Mutating a nanobody against a DUF2237 protein

The target is a DUF2237 domain-containing protein from Planctomyces sp.

Target sequence: MTSILNEPIKLCSLNPLTGYKRDGYCTNIEGDSGTHVVCAKVTDNFLQFTKGKGNDLITPRNGFPGLKSGDKWCLCALRWEEARKAGAAPPVDLYSTDKSALKFNNLDTYLQNKLTPQVEGLVNRLSDLRAQRQANSS

Starting nanobody, numbered sequentially and not by an antibody scheme: QVQLVESGGGLVQAGGSLRLSCVVSGSVSSDSTMGWYRQAPGKQRELVAAIVSDGRPIYVDSVKGRFTISKDNAKKTVYLQMNSLKPEDTADYFCNLQRAGYGFDYVWGQGTQVTVSS

The two are predicted to dock like this:
Amino acid sequence: MTSILNEPIKLCSLNPLTGYKRDGYCTNIEGDSGTHVVCAKVTDNFLQFTKGKGNDLITPRNGFPGLKSGDKWCLCALRWEEARKAGAAPPVDLYSTDKSALKFNNLDTYLQNKLTPQVEGLVNRLSDLRAQRQANSS
Amino acid sequence: QVQLVESGGGLVQAGGSLRLSCVVSGSVSSDSTMGWYRQAPGKQRELVAAIVSDGRPIYVDSVKGRFTISKDNAKKTVYLQMNSLKPEDTADYFCNLQRAGYGFDYVWGQGTQVTVSS
């Protein structure tokens, strides 16, 4: 399996455990009609936006605890593009995104939204501030 | 309906070992990943180890080399062998089943407590 960078694909996340096969990898799997190949560090903006479009990744259900800002997840490629057109796309981990993502967008599009150390730090800080607000309000 | 029942928790001294068992009842699809999560007081539940439907084991870095996940398909049981236990391993341990695919169809056990004394 190769990443969008033509290298062996790297782990997306174990906590939460993501991937169509629940193995932590955003690999292109036969039978995955949603093509969950875009490894992204989700943001509150994305989570609220995509929920509003019928893709609820927040609400706990059927034992799934829901995602929080800062979590990494293998997103449906079309849902990532939907968010991008609305200015709500979460940053993409290019090392952990399957090459098949290029069927839905060109490389420049993903590069313009790439996860960097600076962006990762910002997302982590926003996640921490949200957790502190929730603790102070309970 | 699928049910998961954990056992094997208890009190153990640091450096010791425990073996957790998770017995699965009901029908389990062949595409499921089974795993062990843990939750310490005041912390979020986190993955410890998982075994993918194709047999691949997965470990978080903090337990690599100390914990071993395995399964016995005939007994419908998933094991977690925990060696070289540390006080930081103290938590409620939960067995989990996650089906492959789009839907979020997770099953959780009720948990078994592991306490590692120094």
């Amino acid at each position: 399996m190769t990443s969008i960078l033509n290298e062996p694909i790297k782990l997306c996340s174990l906590n939460p455990l993501t991937g169509y096969k629940r193995d932590g990898y955003c690999t292109n799997i036969e039978g995955d009609s949603g093509t969950h190949v875009v490894c992204a560090k989700v943001t509150d903006n994305f989570l609220q936006f995509t929920k509003g479009k019928g893709n609820d990744l927040i609400t706990p259900r059927n034992g799934f605890p829901g995602l929080k800002s800062g979590d990494k997840w293998c997103l449906c490629a079309l849902r990532w593009e939907e968010a991008r057109k609305a200015g709500a796309a979460p940053p993409v981990d290019l090392y952990s995104t399957d090459k098949s993502a290029l069927k839905f967008n060109n490389l420049d599009t993903y590069l313009q939204n790439k996860l960097t150390p600076q962006v990762e730090g910002l997302v982590n800080r926003l996640s921490d501030l949200r957790a502190q607000r929730q603790a102070n309000s309970s | 309906q699928v049910q998961l029942v954990e056992s094997g928790g208890g009190l153990v001294q640091a450096g010791g070992s425990l073996r957790l068992s998770c017995v699965v009842s009901g029908s389990v699809s062949s595409d499921s990943t089974m795993g062990w999560y843990r939750q310490a007081p005041g912390k979020q539940r986190e993955l410890v180890a998982a075994i993918v439907s194709d047999g691949r084991p997965i470990y978080v870095d903090s337990v690599k080399g100390r914990f071993t996940i395995s399964k016995d398909n005939a007994k419908k049981t998933v094991y977690l062998q925990m060696n070289s236990l540390k006080p930081e391993d103290t938590a409620d341990y939960f067995c989990n089943l996650q089906r492959a695919g789009y839907g979020f169809d997770y099953v959780w056990g009720q948990g078994t407590q592991v306490t590692v004394s120094s």

Every structure and effect on binding here is a computed prediction, presumably a reasonable guess but never measured.

1. Q: What happens when the binder's Ala100, in the CDR3 loop, is mutated to Gly? A: Predicted affinity is much lower, so the starting design remains the current lead. Ala100 only grazes target Tyr20, yet without its methyl group the binder has no reliable placement. Glycine may make the loop too flexible.

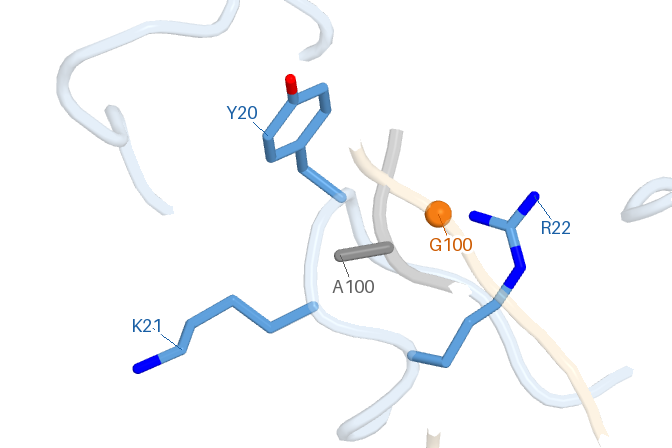
Ala100 to Gly, with the old side chain in gray, the new residue in orange and target Tyr20, Lys21 and Arg22 in blue. Dashes in these pictures mark polar contacts in a single prediction; the discussion ignores those that don't recur across predictions.

2. Q: How does the neighboring mutation, Gly101 to Asn, fare? A: It gives much lower predicted affinity. The backbone of Gly101 hydrogen bonds to target Arg22 and to the backbone of target Tyr20. The variant cannot be placed with confidence, perhaps because so close an approach leaves no room for a side chain.

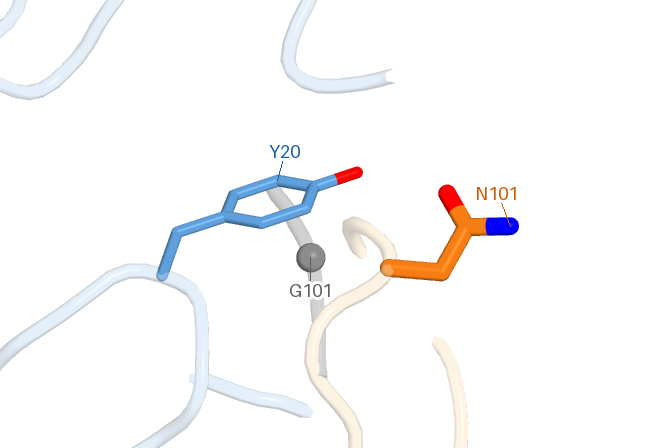
Gly101 to Asn beside target Tyr20.

3. Q: What does Phe104 to Val do, further along CDR3? A: Predicted affinity drops sharply. The phenyl ring lies against target Leu57, Arg61, Phe64 and Trp73, whereas valine reaches only Arg61 and Phe64. It is probably too short to fill this largely hydrophobic patch.

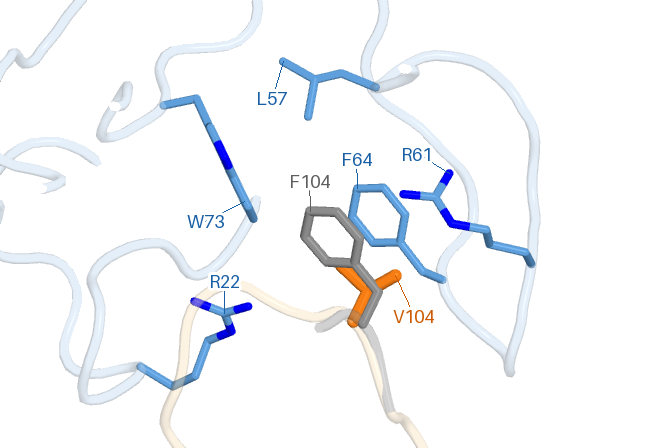
Phe104 to Val among target Arg22, Leu57, Arg61, Phe64 and Trp73.

4. Q: And Asp105 to Glu, also in CDR3? A: Predicted affinity is higher, and this variant becomes the current lead. Glutamate keeps the negative charge and adds a methylene group. Both side chains merely brush target Asn62, so their direct contacts do not explain the gain.

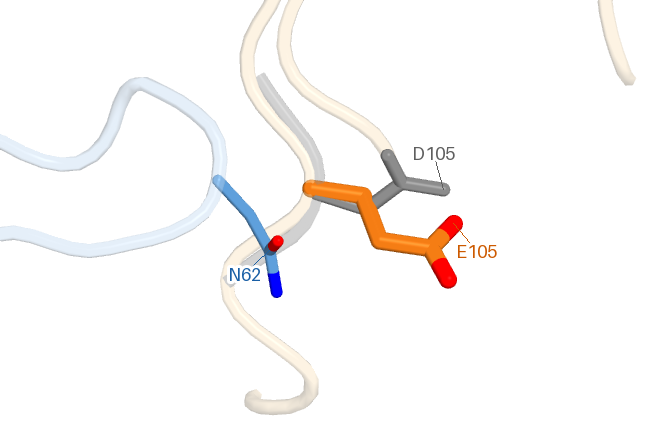
Asp105 to Glu near target Asn62.

5. Q: What follows from Gly101 to Pro? A: Predicted affinity is far lower than the current lead's. Proline hardly reaches target Tyr20, and glycine's hydrogen bonds are gone. Binder Tyr102 also loses its bond to the backbone of target Tyr20 and its packing against target His36 and Trp73. Proline has no amide hydrogen and restricts the backbone, which likely distorts this stretch of loop.

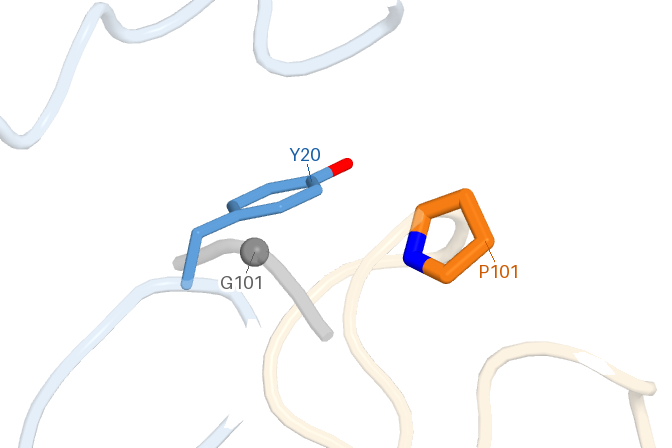
Gly101 to Pro near target Tyr20, with the old binder laid onto the new pose.

6. Q: What if Ile58 to Leu, in CDR2, is paired with Ala100 to Ile? A: The pair lowers predicted affinity greatly. Leu58 keeps contact with target Asp23 but not target Leu14. Ala100 rests against target Tyr20 in the current lead, while isoleucine meets target Lys21 instead, and binder Tyr102 loses its hold on target Tyr20 and Trp73. Extra bulk may displace CDR3, though this round does not separate the mutations.

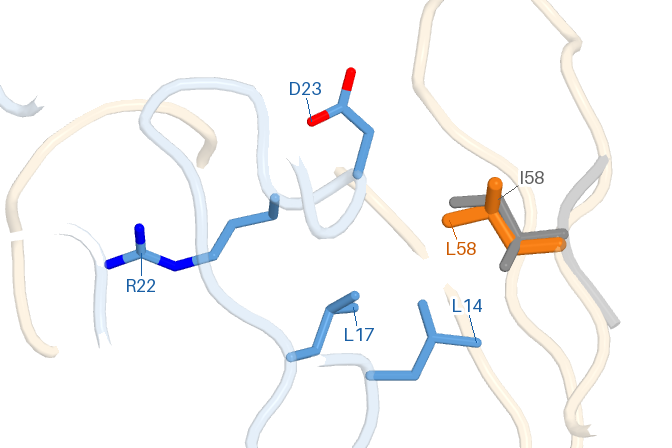
Ile58 to Leu with target Leu14, Leu17, Arg22 and Asp23.

7. Q: How does Phe104 to Trp compare with the current lead? A: Its predicted affinity is much lower. No dependable complex emerges, although the side chain stays aromatic. The larger indole may not fit where phenylalanine sits among target Leu57, Arg61, Phe64 and Trp73.

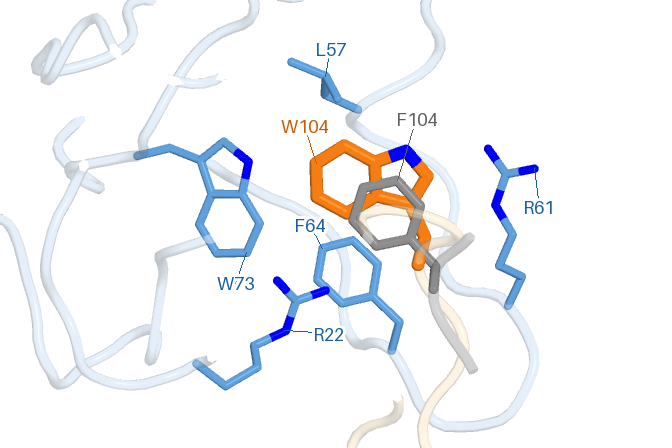
Phe104 to Trp with target Arg22, Leu57, Arg61, Phe64 and Trp73.

8. Q: What comes of Ile58 to Leu together with Arg99 to Lys, in CDR3? A: Predicted affinity rises, and both mutations join Glu105 in the current lead. Leu58 again touches target Asp23 and gives up target Leu14. Lys99 stays positive and, like arginine, only skims target Arg22. In CDR1, binder Thr33 gains a hydrogen bond to the backbone of that Arg22, which may help, but neither mutation can be credited alone. Since Leu58 is tolerated here, Ile100 is the likelier problem in round 6.

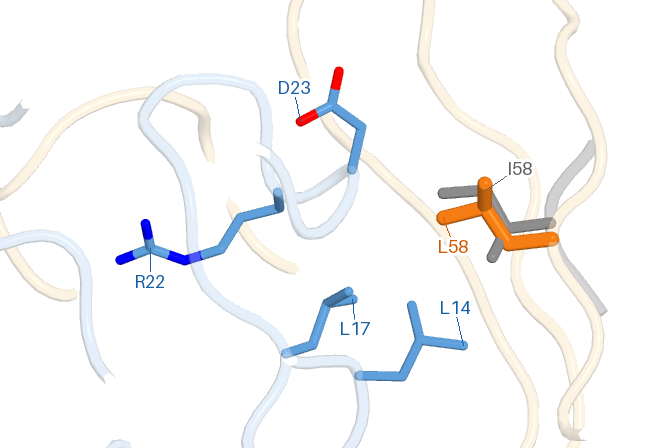
Ile58 to Leu near target Leu14, Leu17, Arg22 and Asp23.

9. Q: What is the effect of Gly101 to Glu with Gly103 to Ala? A: Predicted affinity falls steeply. Before the change, Gly101 bonds to target Tyr20 and Arg22, and Gly103 lightly touches target Asn62; afterwards the binder's position is uncertain. Replacing both glycines may crowd or stiffen CDR3, and earlier rounds suggest that losing Gly101 could be enough.

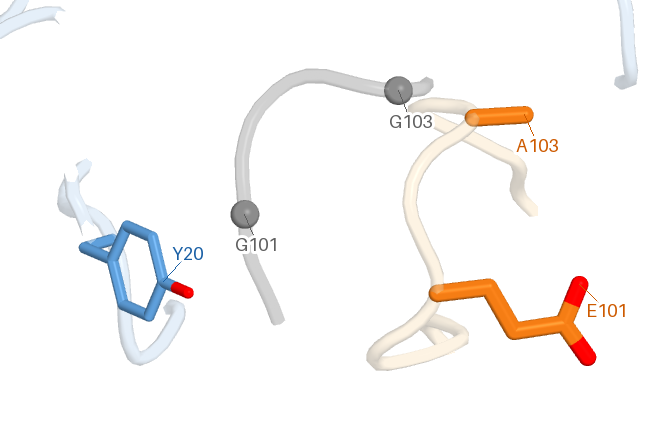
Gly101 to Glu and Gly103 to Ala with target Tyr20, overlaid on the earlier pose.

10. Q: What about Phe104 to Arg? A: Predicted affinity is lower. Arginine leaves the patch that phenylalanine fills and just grazes target Gly63. Binder Tyr106 loses its hydrogen bonds to target Arg22 and Asn62 and its packing with target Phe64. Binder Leu58, Tyr102 and Glu105 gain contacts with target Leu14, Arg22 and Asn62 respectively, apparently too little to compensate. A positive charge probably suits neither the hydrophobic patch nor target Arg61.

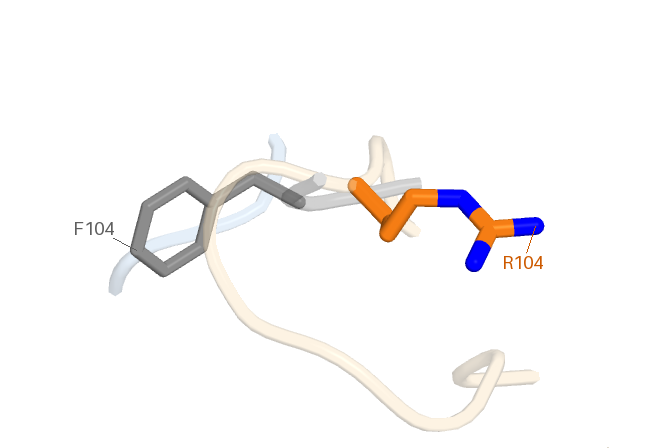
Phe104 to Arg, with the old binder laid onto the new pose and no target residue near enough to draw.

11. Q: How do Tyr102 to Arg and Tyr106 to Lys fare together? A: They bring much lower predicted affinity. In the current lead, Tyr102 lies against target Gly19, Tyr20, His36 and Trp73 and bonds to the Tyr20 backbone. Tyr106 covers target Gly63 and Phe64 and bonds to target Arg22 and Asn62. The variant has no trustworthy pose; flexible cations are probably poor substitutes for these rings, especially near target Arg22.

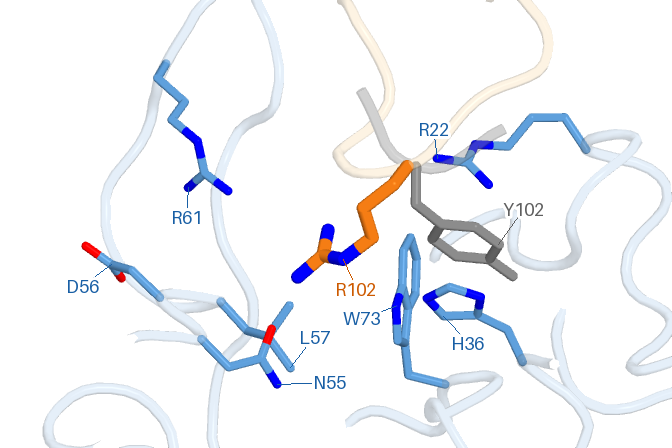
Tyr102 to Arg, overlaid on the earlier pose, with target residues including Arg22, His36 and Trp73.

12. Q: What happens with Leu58 to Asp plus Tyr102 to Ile? A: Predicted affinity ends up far lower, with no clear binding arrangement. Aspartate would put a negative charge where leucine touches target Asp23. Isoleucine lacks the broad ring that spans target Tyr20, His36 and Trp73. Either mutation could be responsible.

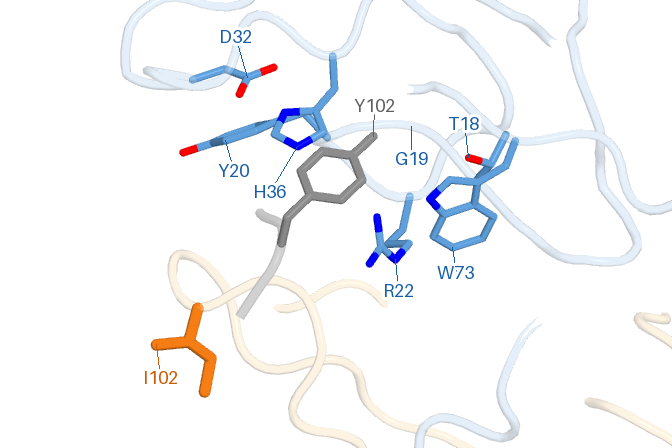
Tyr102 to Ile, overlaid on the earlier pose, with target residues including Gly19, Tyr20, His36 and Trp73.

13. Q: And Leu58 to Asn with Gly101 to Val? A: Predicted affinity is much lower, and the complex is too uncertain to interpret. Asparagine makes the position facing target Asp23 polar, while branched valine may block the backbone's approach to target Tyr20. This fits the other Gly101 replacements, but the share due to Asn58 is unknown.

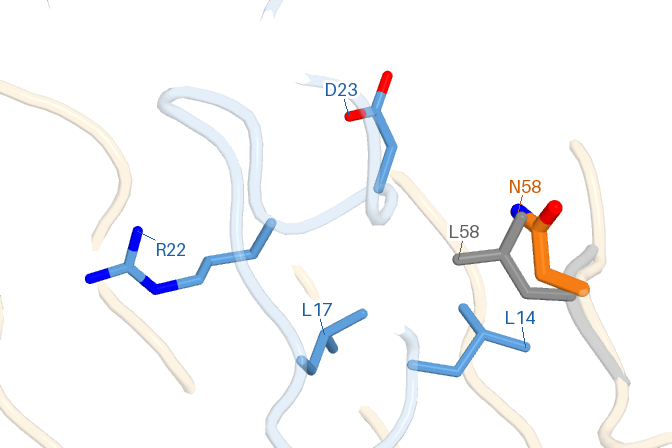
Leu58 to Asn, overlaid on the earlier pose, with target Leu14, Leu17, Arg22 and Asp23.

14. Q: What do Arg56 to Tyr and Tyr59 to Ser do in CDR2? A: They lower predicted affinity sharply. Arg56 packs against target Asp23 and forms a salt bridge with it, despite the like charge of target Lys21 nearby. Tyr59 scarcely meets target Leu14. The variant is not reliably docked; losing the salt bridge is a plausible cause, though Tyr59 may also support the binder's own structure.

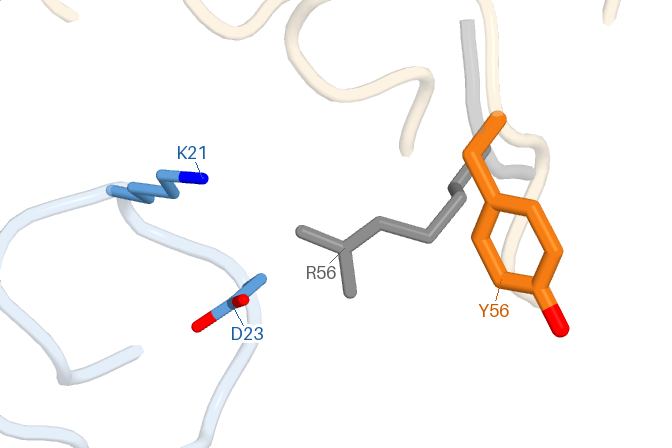
Arg56 to Tyr, overlaid on the earlier pose, with target Lys21 and Asp23.

15. Q: What results from Leu58 to Val with Gln98 to Trp, in CDR3? A: The result is much lower predicted affinity. Valine touches target Leu14 instead of Asp23. Tryptophan trades glutamine's hydrogen bond to target Arg22 for one to the backbone of target Tyr20, and presses on target Lys21, Arg22 and Gly63. The binder shifts: its Tyr106 gains packing with target Asn62, but its Thr33 lets go of target Arg22 and its Leu47 loses a backbone bond to target Asn15. The bulky ring may be pushing it out of position.

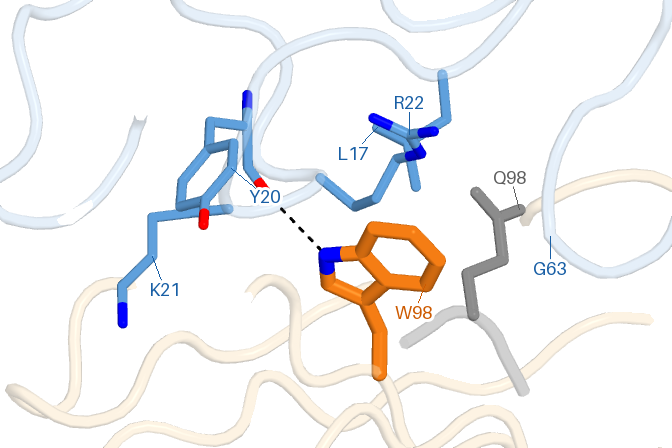
Gln98 to Trp among target Leu17, Tyr20, Lys21, Arg22 and Gly63.

16. Q: How does the binder respond to Thr33 to Trp with Leu58 to Tyr? A: Its predicted affinity is far lower. Small, polar Thr33 bonds to the backbone of target Lys21 and Arg22, and Leu58 sits against target Asp23. No convincing pose is found with the large rings, either of which may overfill its space.

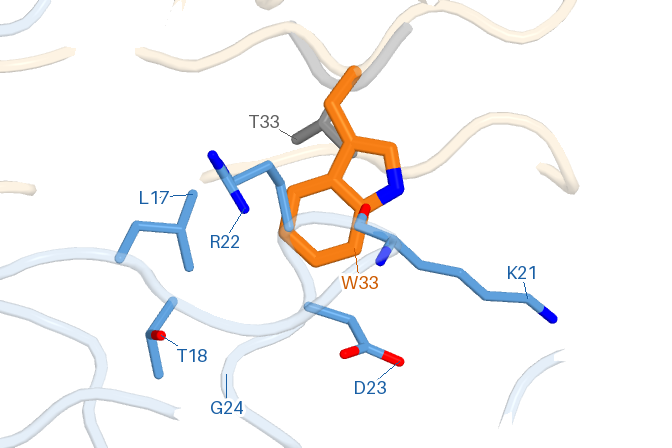
Thr33 to Trp, overlaid on the earlier pose, with target residues including Lys21, Arg22 and Asp23.

17. Q: What about Gly101 to Trp with Tyr106 to Gln? A: Predicted affinity drops a long way, and the binder's placement is unresolved. Tryptophan probably cannot fit where glycine approaches target Tyr20 and Arg22, and glutamine has no ring to lay over target Gly63 and Phe64. Their effects cannot be told apart.

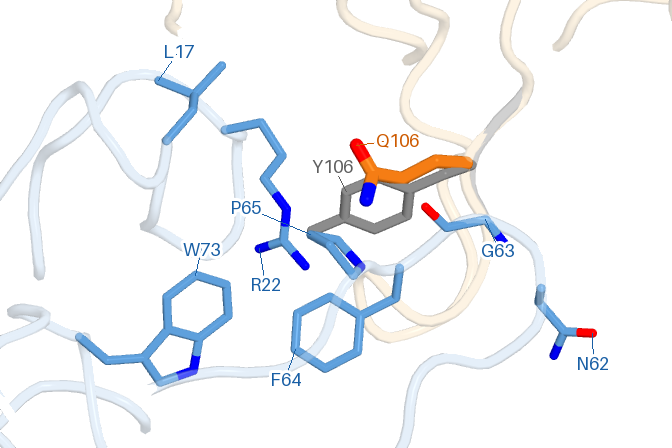
Tyr106 to Gln, overlaid on the earlier pose, with target residues including Arg22, Asn62, Gly63 and Phe64.

The best design overall comes from round 8 and carries Ile58 to Leu, Arg99 to Lys and Asp105 to Glu. Its predicted affinity is much higher than the starting nanobody's, and its interface is modelled with confidence.

Final sequence: QVQLVESGGGLVQAGGSLRLSCVVSGSVSSDSTMGWYRQAPGKQRELVAAIVSDGRPLYVDSVKGRFTISKDNAKKTVYLQMNSLKPEDTADYFCNLQKAGYGFEYVWGQGTQVTVSS

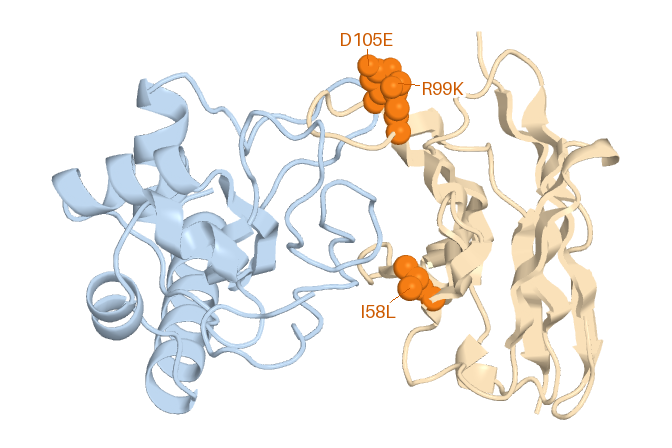
The final complex, with the target pale blue, the binder pale orange and the side chains of binder Leu58, Lys99 and Glu105 as orange spheres.

Against this target, the predictions favor a CDR3 that fits closely. Single mutations give the clearest evidence: keep Ala100 over glycine, Gly101 for backbone bonding to target Tyr20 and Arg22, and Phe104 for the patch around target Phe64 and Trp73. Paired mutations suggest, less firmly, keeping aromatic Tyr102 and Tyr106, polar Thr33 and Gln98 beside target Arg22, and positive Arg56 opposite target Asp23. Framework Leu47 and Trp108 also contact the target but are untested.

The predicted gains come from conservative swaps around this core, leaving the binder aliphatic at position 58, positive at 99 and negative at 105. The predictions argue against a side chain at 101 and against shrinking, enlarging or charging Phe104. More tentatively, they disfavor replacing the CDR3 tyrosines at 102 and 106 or adding bulk at 33, 98 and 100.